Designing a nanobody against a phage portal protein

An arginine sits in a loop of the target, offering a long, positively charged side chain to whatever approaches. Around it, the site includes a helix bearing a leucine, a loop with a proline and an isoleucine, and an acidic stretch. The target is a phage portal protein from Burkholderiaceae, possibly just one domain of it, and the binder is a 123-residue nanobody. All structures and binding effects here are computed predictions, not measurements.

Target sequence: MSAHAYIQWADVPQQLIDTSRQHVDEITEAQIVAFDGCPISGQLFQGSAEYVPHPADIKSLQVEYSFPRAVELRHALVDWFWYHGIHFMVVM

Starting nanobody: EVQLVESGGGLVQAGGSLRLFCAASGFTFSNSDMAWLRQAPGKRREWVATIRSNGYTAYADSVKDRFTISRDNAKNTVSLQMNSLKPEDTAIYFCARGLVLGDLEDEEDYAYWGQGTQVTVSS

Predicted structure:
Amino acid sequence: MSAHAYIQWADVPQQLIDTSRQHVDEITEAQIVAFDGCPISGQLFQGSAEYVPHPADIKSLQVEYSFPRAVELRHALVDWFWYHGIHFMVVM
Amino acid sequence: EVQLVESGGGLVQAGGSLRLFCAASGFTFSNSDMAWLRQAPGKRREWVATIRSNGYTAYADSVKDRFTISRDNAKNTVSLQMNSLKPEDTAIYFCARGLVLGDLEDEEDYAYWGQGTQVTVSS
């Protein structure tokens, strides 16, 4: 029953994309992305175009985050999204 | 093959200090989130501290301000500095590697465990 936060790749400022680090996790095989200044890594995946926060720019790449239960970490993640103007959706 | 080997445990008097070490191999350590968990006799394994690949740290309330987790990516090690030890800190301490999609504050959010190292704090 973990909450997840989703952002669209297309909403991420290009500077953050250019400095991001990506790798394939050797254990889970998930594609992992780490953005500069973001407190946690997320999973980059090909999302569905049917349900996106920004219907005007339906690119299928999304980043999924485990929405932190720890209040301080959760606030840091949300602050990072807001500081960079990144829309996010929390799904329970 | 993933291996996590804990060391540095022992017997210490209340109020004392101890430093635990975890040597990791078989995965790309610098990309991994790491943690210490502990299991006291008759209790479930509980989360103690996490250090993420980017250096962000988090601590259980019971150890906050007394324990410090750190990592050395050049040596593939995680350390736990434990100060102001209390008898209730007595437990087997385990090093663990985190799962990507967990919040990393419960034992279910971790895969790959070491054998543990015993810490005993006498009153």

Residues are numbered sequentially along each chain, without an antibody numbering scheme. All three binding loops start out touching the target. In CDR1, the binder's T28 hydrogen-bonds to target E26. CDR2 lies against target P39, I40 and L73, while CDR3 forms salt bridges with target D25 and with that arginine, R69. Each round mutates the working design, meaning the best so far, which at first is the starting nanobody.

Would F27→K in CDR1 with Y112→R in CDR3 count as an affinity-maturing change? No, the pair erodes predicted affinity. Beforehand, the binder's F27 only grazes target E26, and its Y112 rests against target I27. With both rings replaced by flexible, positively charged side chains, no reliable binding arrangement emerges. The two effects cannot be separated, and neither mutation is kept.

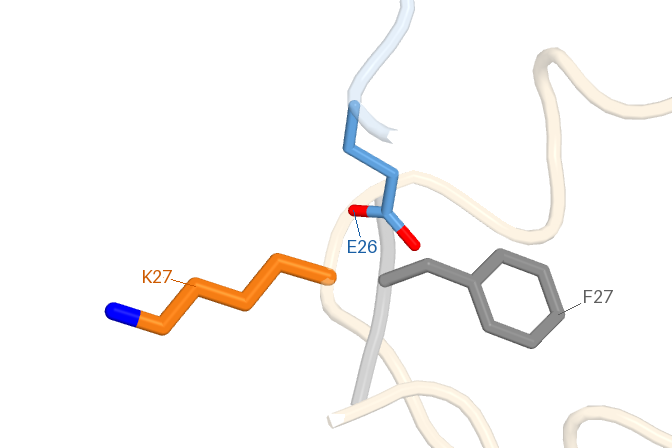
The binder's F27→K is shown beside target E26, with the old side chain gray, the new one orange and target residues blue. Only one of the repeated predictions is pictured each time, with dashes for its possible hydrogen bonds; only those that persist from model to model count as bonds in the text.

After Y56→D in CDR2, does the binder attach better than before? No, it is predicted to attach less well. The tyrosine lies against target L73, whereas the aspartate variant cannot be placed with confidence. A negative charge plausibly sits poorly beside that leucine and the target's acidic E72, and the tyrosine stays.

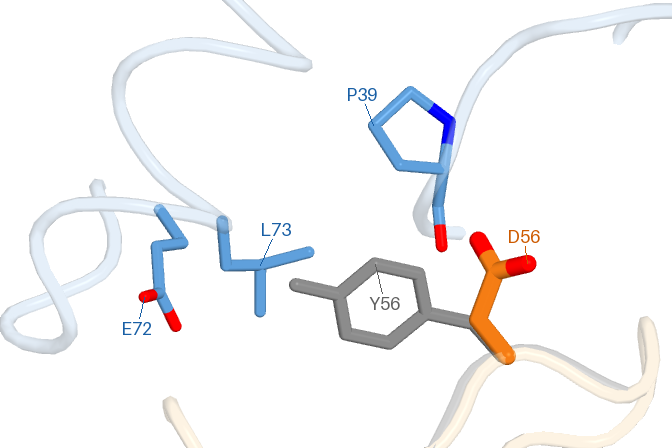
Y56→D is laid onto the earlier design's pose, beside target P39, E72 and L73.

Does Y56→H compromise recognition of the target? No, modelled recognition is essentially unaffected. The smaller ring leans on target P39 in place of L73, so one contact may make up for the other. The working design is unchanged.

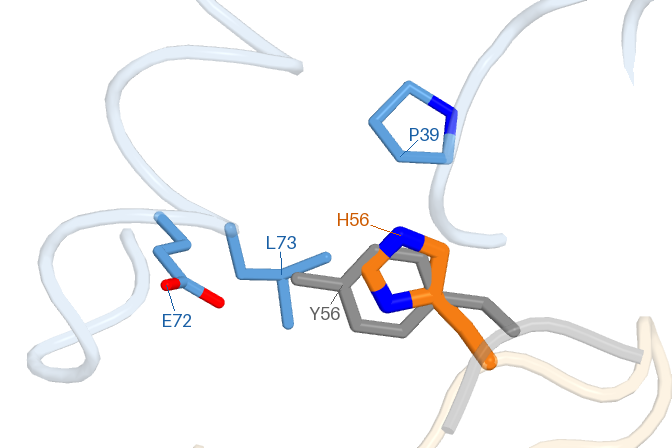
Y56→H is shown with target P39, E72 and L73.

Is Y56→F a favourable change for binding? It is predicted to be neutral, and is not kept. Phenylalanine lacks only the tyrosine's hydroxyl, yet it leaves target L73 and finds no consistent partner. This suggests that the original contact contributes little at this stage.

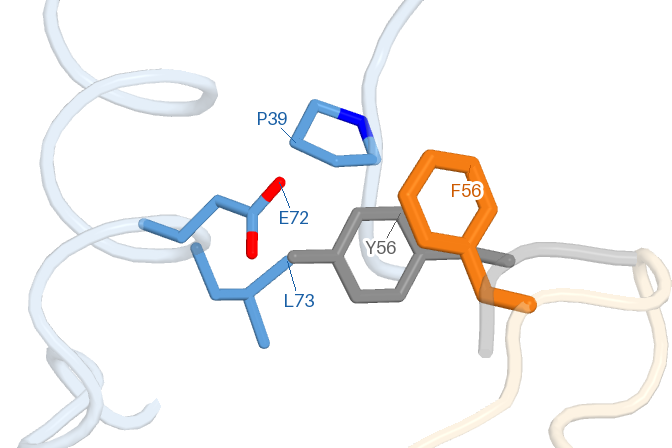
Y56→F is shown with target P39, E72 and L73.

Does Y56→L leave the target bound more firmly than the working design does? No, the computed hold is about as firm, so the mutation is set aside. Like histidine, leucine trades target L73 for P39. The position apparently does not need an aromatic ring.

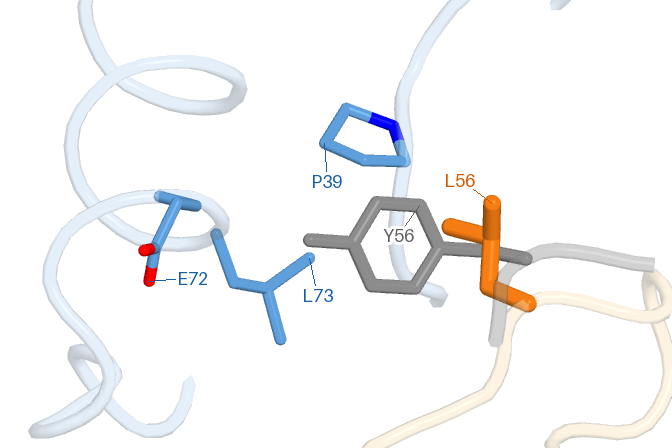
Y56→L appears beside target P39, E72 and L73.

Would Y56→D together with Y112→F mature affinity? No, predicted affinity falls, and the pair is dropped. The two tyrosines touch target L73 and I27 respectively, but the variant has no dependable placement. Since the aspartate is harmful alone, it could explain the loss, leaving the effect of removing the hydroxyl from Y112 unknown.

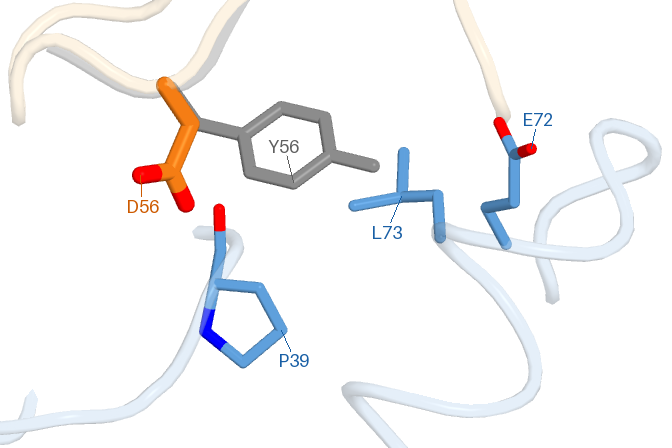
Y56→D is overlaid on the earlier design's pose, with target P39, E72 and L73.

With Y56→W, does the binder attach better? No, it is expected to attach about as before. Tryptophan keeps the contact with target L73 and spreads onto P39 and A76. The wider contact does not explain the flat result, a reminder that touching more surface need not help. Tyrosine remains.

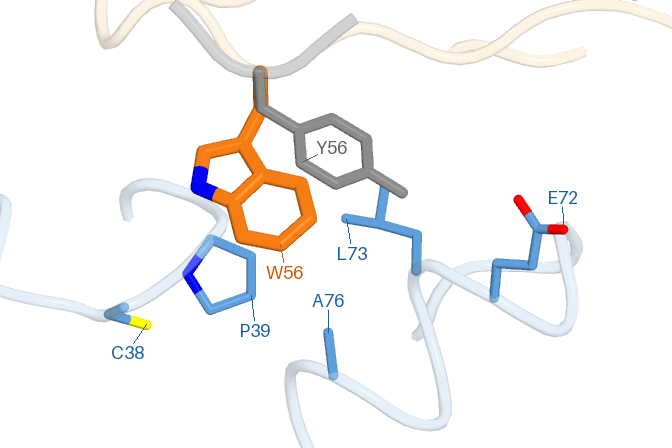
Y56→W is shown among target C38, P39, E72, L73 and A76.

Does D106→E in CDR3 compromise recognition? No, predicted recognition is much the same. Aspartate forms a salt bridge with target R69, and glutamate, one carbon longer, preserves it while also lying against the arginine. Either acid seems able to reach its partner, and the working design keeps D106.

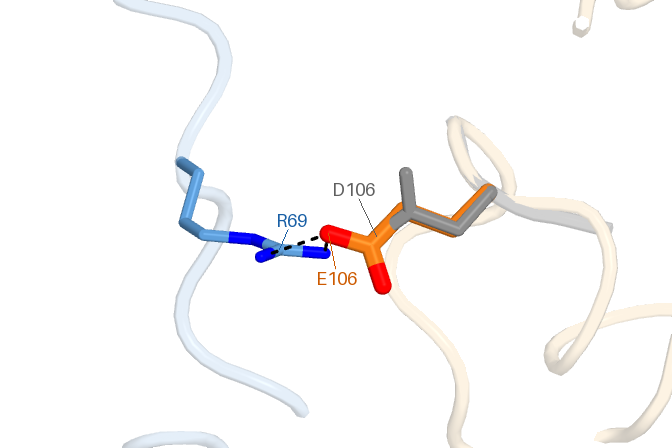
D106→E is shown with target R69.

Is Y56→W combined with D103→Q in CDR3 favourable for binding? The prediction is neutral, neither favourable nor harmful. Tryptophan again extends from target L73 to P39 and A76. The binder's D103 lies against target R69, forming a salt bridge with it and a hydrogen bond to its backbone. Glutamine gives these up, instead touching target F67, hydrogen-bonding to that residue's backbone and making a backbone hydrogen bond to target S66.

Nearby, the binder's G102 gains a backbone hydrogen bond to target S66, while its E105 meets target R69 and bonds to the backbone of A70. These new contacts may offset the lost salt bridge. Neither mutation is carried forward.

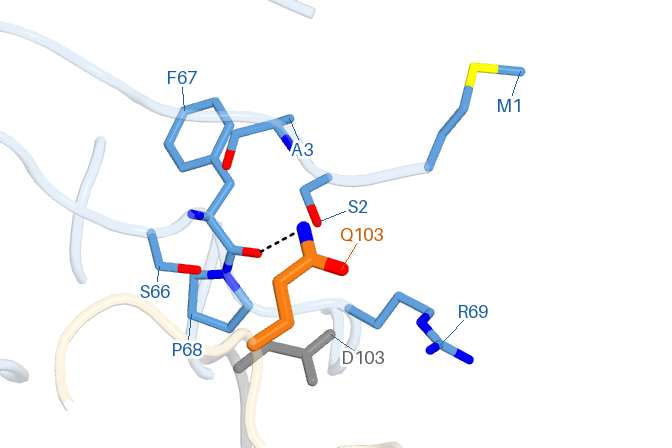
D103→Q is shown with target residues including S66, F67, P68 and R69.

Do Y56→N and the CDR3 mutation L101→I leave the target bound more firmly? No, about as firmly in the prediction, so both are set aside. Asparagine retains the contact with target L73, touches P39 and hydrogen-bonds to the proline's backbone. Isoleucine keeps the backbone hydrogen bond to target S66 but loses leucine's contact with Q43. The binder's E105 again gains contact with target R69 and a bond to the A70 backbone. Asparagine resembles aspartate in size, so its acceptance in this pair points to charge as the likely trouble with D56.

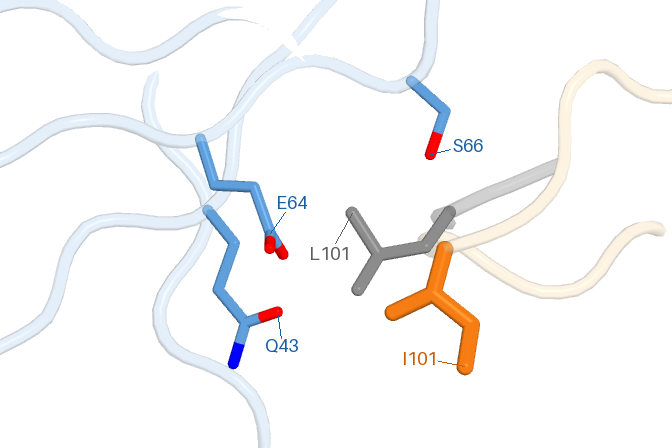
L101→I is shown with target Q43, E64 and S66.

Would D103→W be considered affinity-maturing? No, it erodes computed affinity and is discarded. Where aspartate engages both the side chain and the backbone of target R69, the tryptophan variant yields no trustworthy model of the complex. Uncharged glutamine is tolerated here, at least alongside Y56→W, so bulk or lost polar bonding may matter more than charge alone.

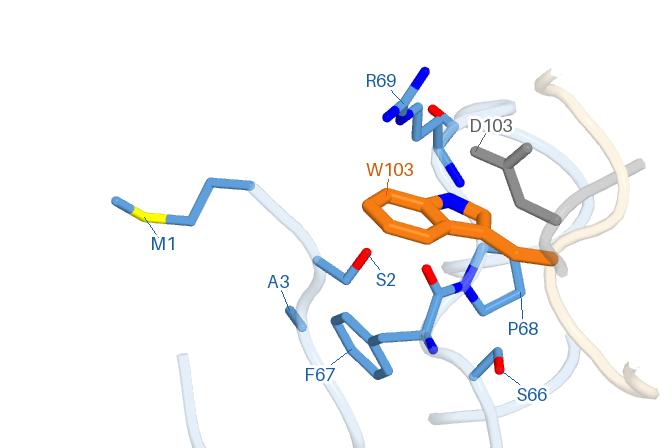
D103→W appears with target residues including S66, F67, P68 and R69.

After V100→L and Y112→F, both in CDR3, does the binder attach better? No, it is modelled as attaching less well, and neither is kept. In the working design V100 nestles against target D25 and I32, and Y112 against I27. The variant's position on the target is uncertain. Leucine may be too long for the valine's niche, but neither mutation is tested alone.

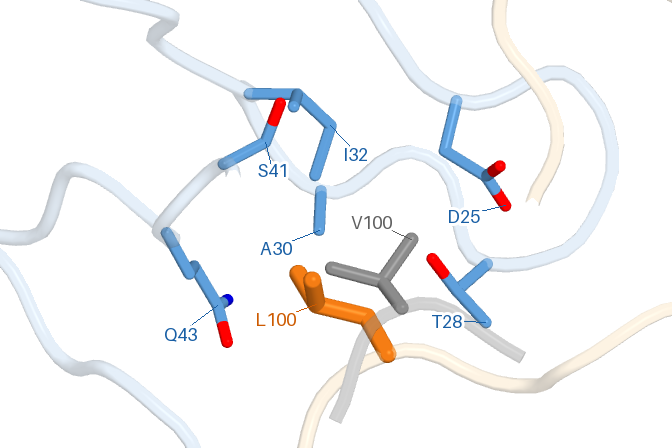
V100→L is shown among target D25, T28, A30, I32, S41 and Q43.

Does N54→S in CDR2 compromise recognition? No, predicted recognition improves greatly. Serine keeps asparagine's hydrogen bond to the backbone of target P39 and also fits against the proline. The binder's Y56 now reaches target P39 and A76, while its L101 gains contact with target Y65 and loses its backbone hydrogen bond to S66. The shorter side chain probably lets CDR2 settle closer while making the same bond. S54 enters the working design.

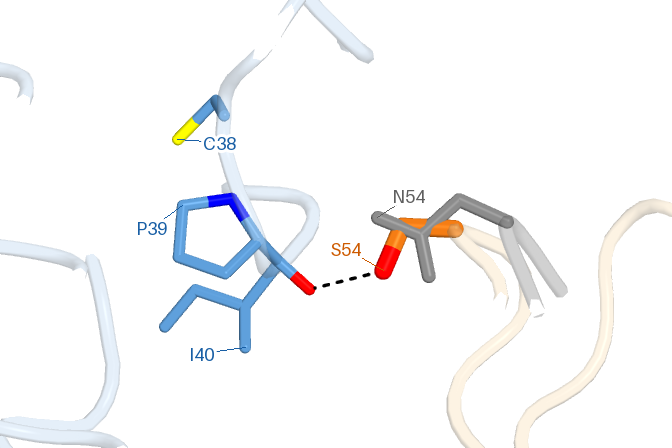
N54→S is shown with target C38, P39 and I40.

Is R52→W, also in CDR2, a favourable change? Yes, it is predicted to be favourable. Arginine lies against target I40 without forming a salt bridge to the target, whereas tryptophan covers both I40 and L73. A broad, uncharged ring plausibly suits these hydrophobic side chains better. Although the binder's E105 loses its contact with target A70, W52 joins S54 in the working design.

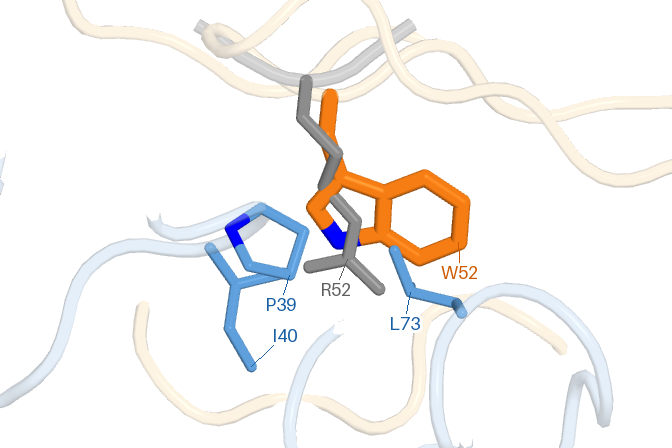
R52→W is shown with target P39, I40 and L73.

Does A58→F in CDR2 leave the target more firmly bound? No, the expected hold is about the same. Alanine scarcely reaches target A70, while phenylalanine rests on both A70 and E72. Elsewhere, the binder's D103 gains contact with target P68 and its E105 loses contact with target R69. These shifts may cancel out, and the mutation is not adopted.

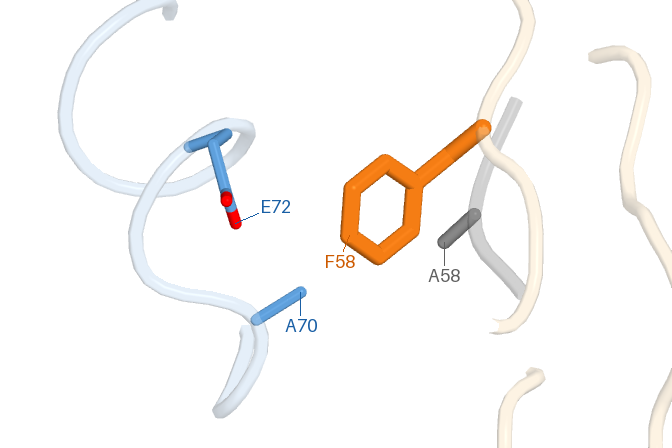
A58→F is shown beside target A70 and E72.

Would Y112→V mature affinity? No, predicted affinity stays flat. Tyrosine sits against target I27, which the smaller valine only brushes. That contact therefore seems dispensable in this design, though the tyrosine is retained.

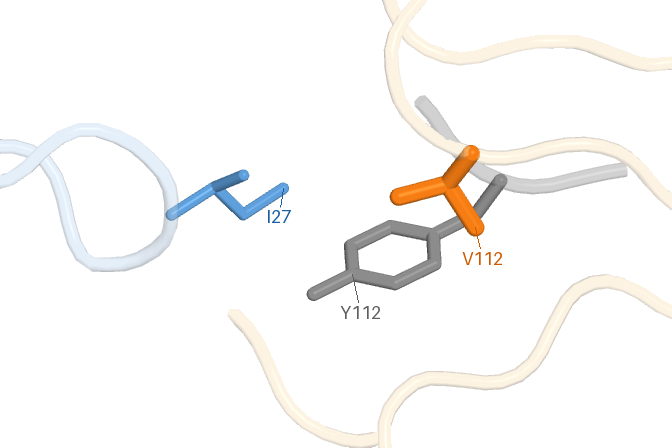
Y112→V is shown beside target I27.

With N31→D in CDR1 and Y56→F, does the binder attach better? No, it is predicted to attach less well. Position 31 exchanges contact with target H23 for a salt bridge to R21, and the binder's R97 gains one to target E26. Phenylalanine touches target P39, L73 and A76, just as tyrosine does. These contacts do not explain the loss. The earlier neutral result for Y56→F casts some suspicion on D31, but it comes from a design without S54 and W52. Both mutations are dropped.

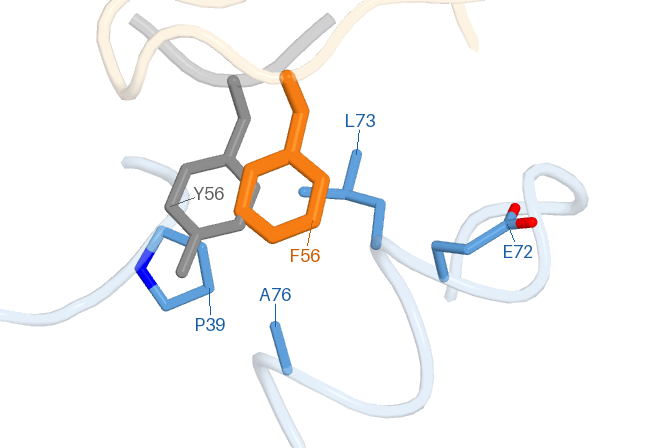
Y56→F is shown with target P39, E72, L73 and A76.

Do A58→T in CDR2 and G102→S in CDR3 compromise recognition? No, modelled recognition improves. Where alanine only skims target A70, threonine meets L73. Glycine's backbone hydrogen bond to target S66 gives way to a glancing contact from serine. The binder's L101 also gains target G42 and loses Y65, its D103 gains target P68, and its E105 loses target R69. Better cover of L73 or a resettled CDR3 could account for the gain, so the credit belongs to the pair, and both are kept.

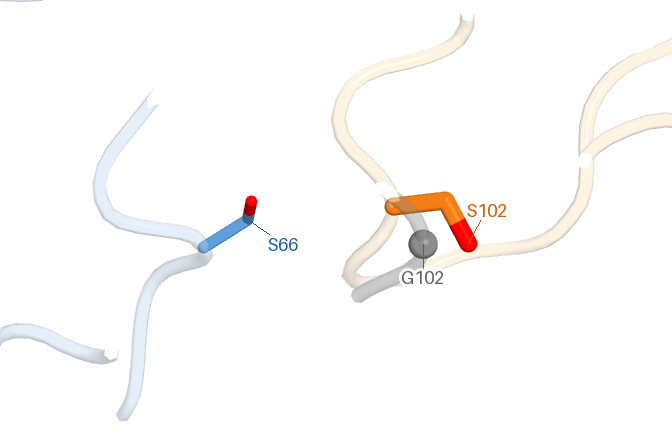
G102→S is shown beside target S66.

The best design overall carries R52→W, N54→S, A58→T and G102→S. It is predicted to bind far better than the starting nanobody, and its interface is modelled with confidence.

Final nanobody: EVQLVESGGGLVQAGGSLRLFCAASGFTFSNSDMAWLRQAPGKRREWVATIWSSGYTTYADSVKDRFTISRDNAKNTVSLQMNSLKPEDTAIYFCARGLVLSDLEDEEDYAYWGQGTQVTVSS

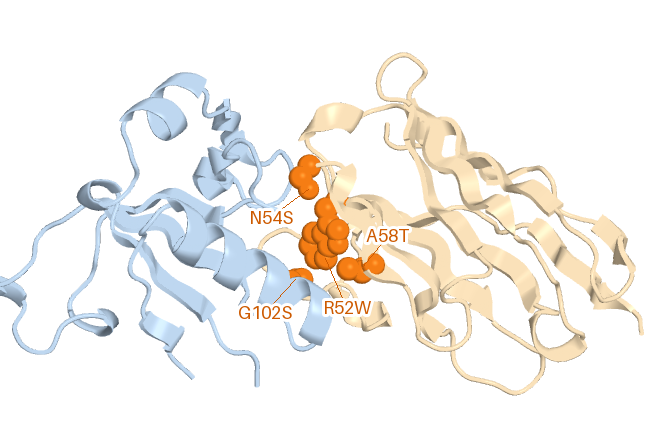
The whole final complex is shown with the target pale blue, the binder pale orange and the side chains that differ from the start as orange spheres.

What does this target want from a binder? The predictions favour a CDR2 that fits closely over the hydrophobic patch of target P39, I40, L73 and A76. That means a small hydrogen-bonding side chain at binder position 54 and a large aromatic one at 52. Threonine at 58 is favoured in company with serine at 102. Position 56 accepts varied uncharged residues in the starting design, and its tyrosine ends up on the same patch, hydrogen-bonded to the backbone of target E72. That glutamate also pairs with the binder's framework K64.

In CDR3, the favoured design matches charges, with D103 and D106 at target R69 and R97 at target D25. Glutamate also serves at 106, and glutamine is tolerated at 103 alongside W56. The binder's L99 and V100 supply hydrophobic contact with target I27 and I32 respectively, and its L101 lies on target G42, Q43 and E64. In CDR1, the polar T28 and N31 remain at target E26 and H23.

The predictions disfavour aspartate at binder position 56 and tryptophan at 103, along with the pairs F27→K with Y112→R, V100→L with Y112→F, and N31→D with Y56→F. Extra bulk at 56 or 58 adds contacts without improving predicted binding, while the largest predicted gain comes from a shorter side chain at 54 that keeps its hydrogen bond.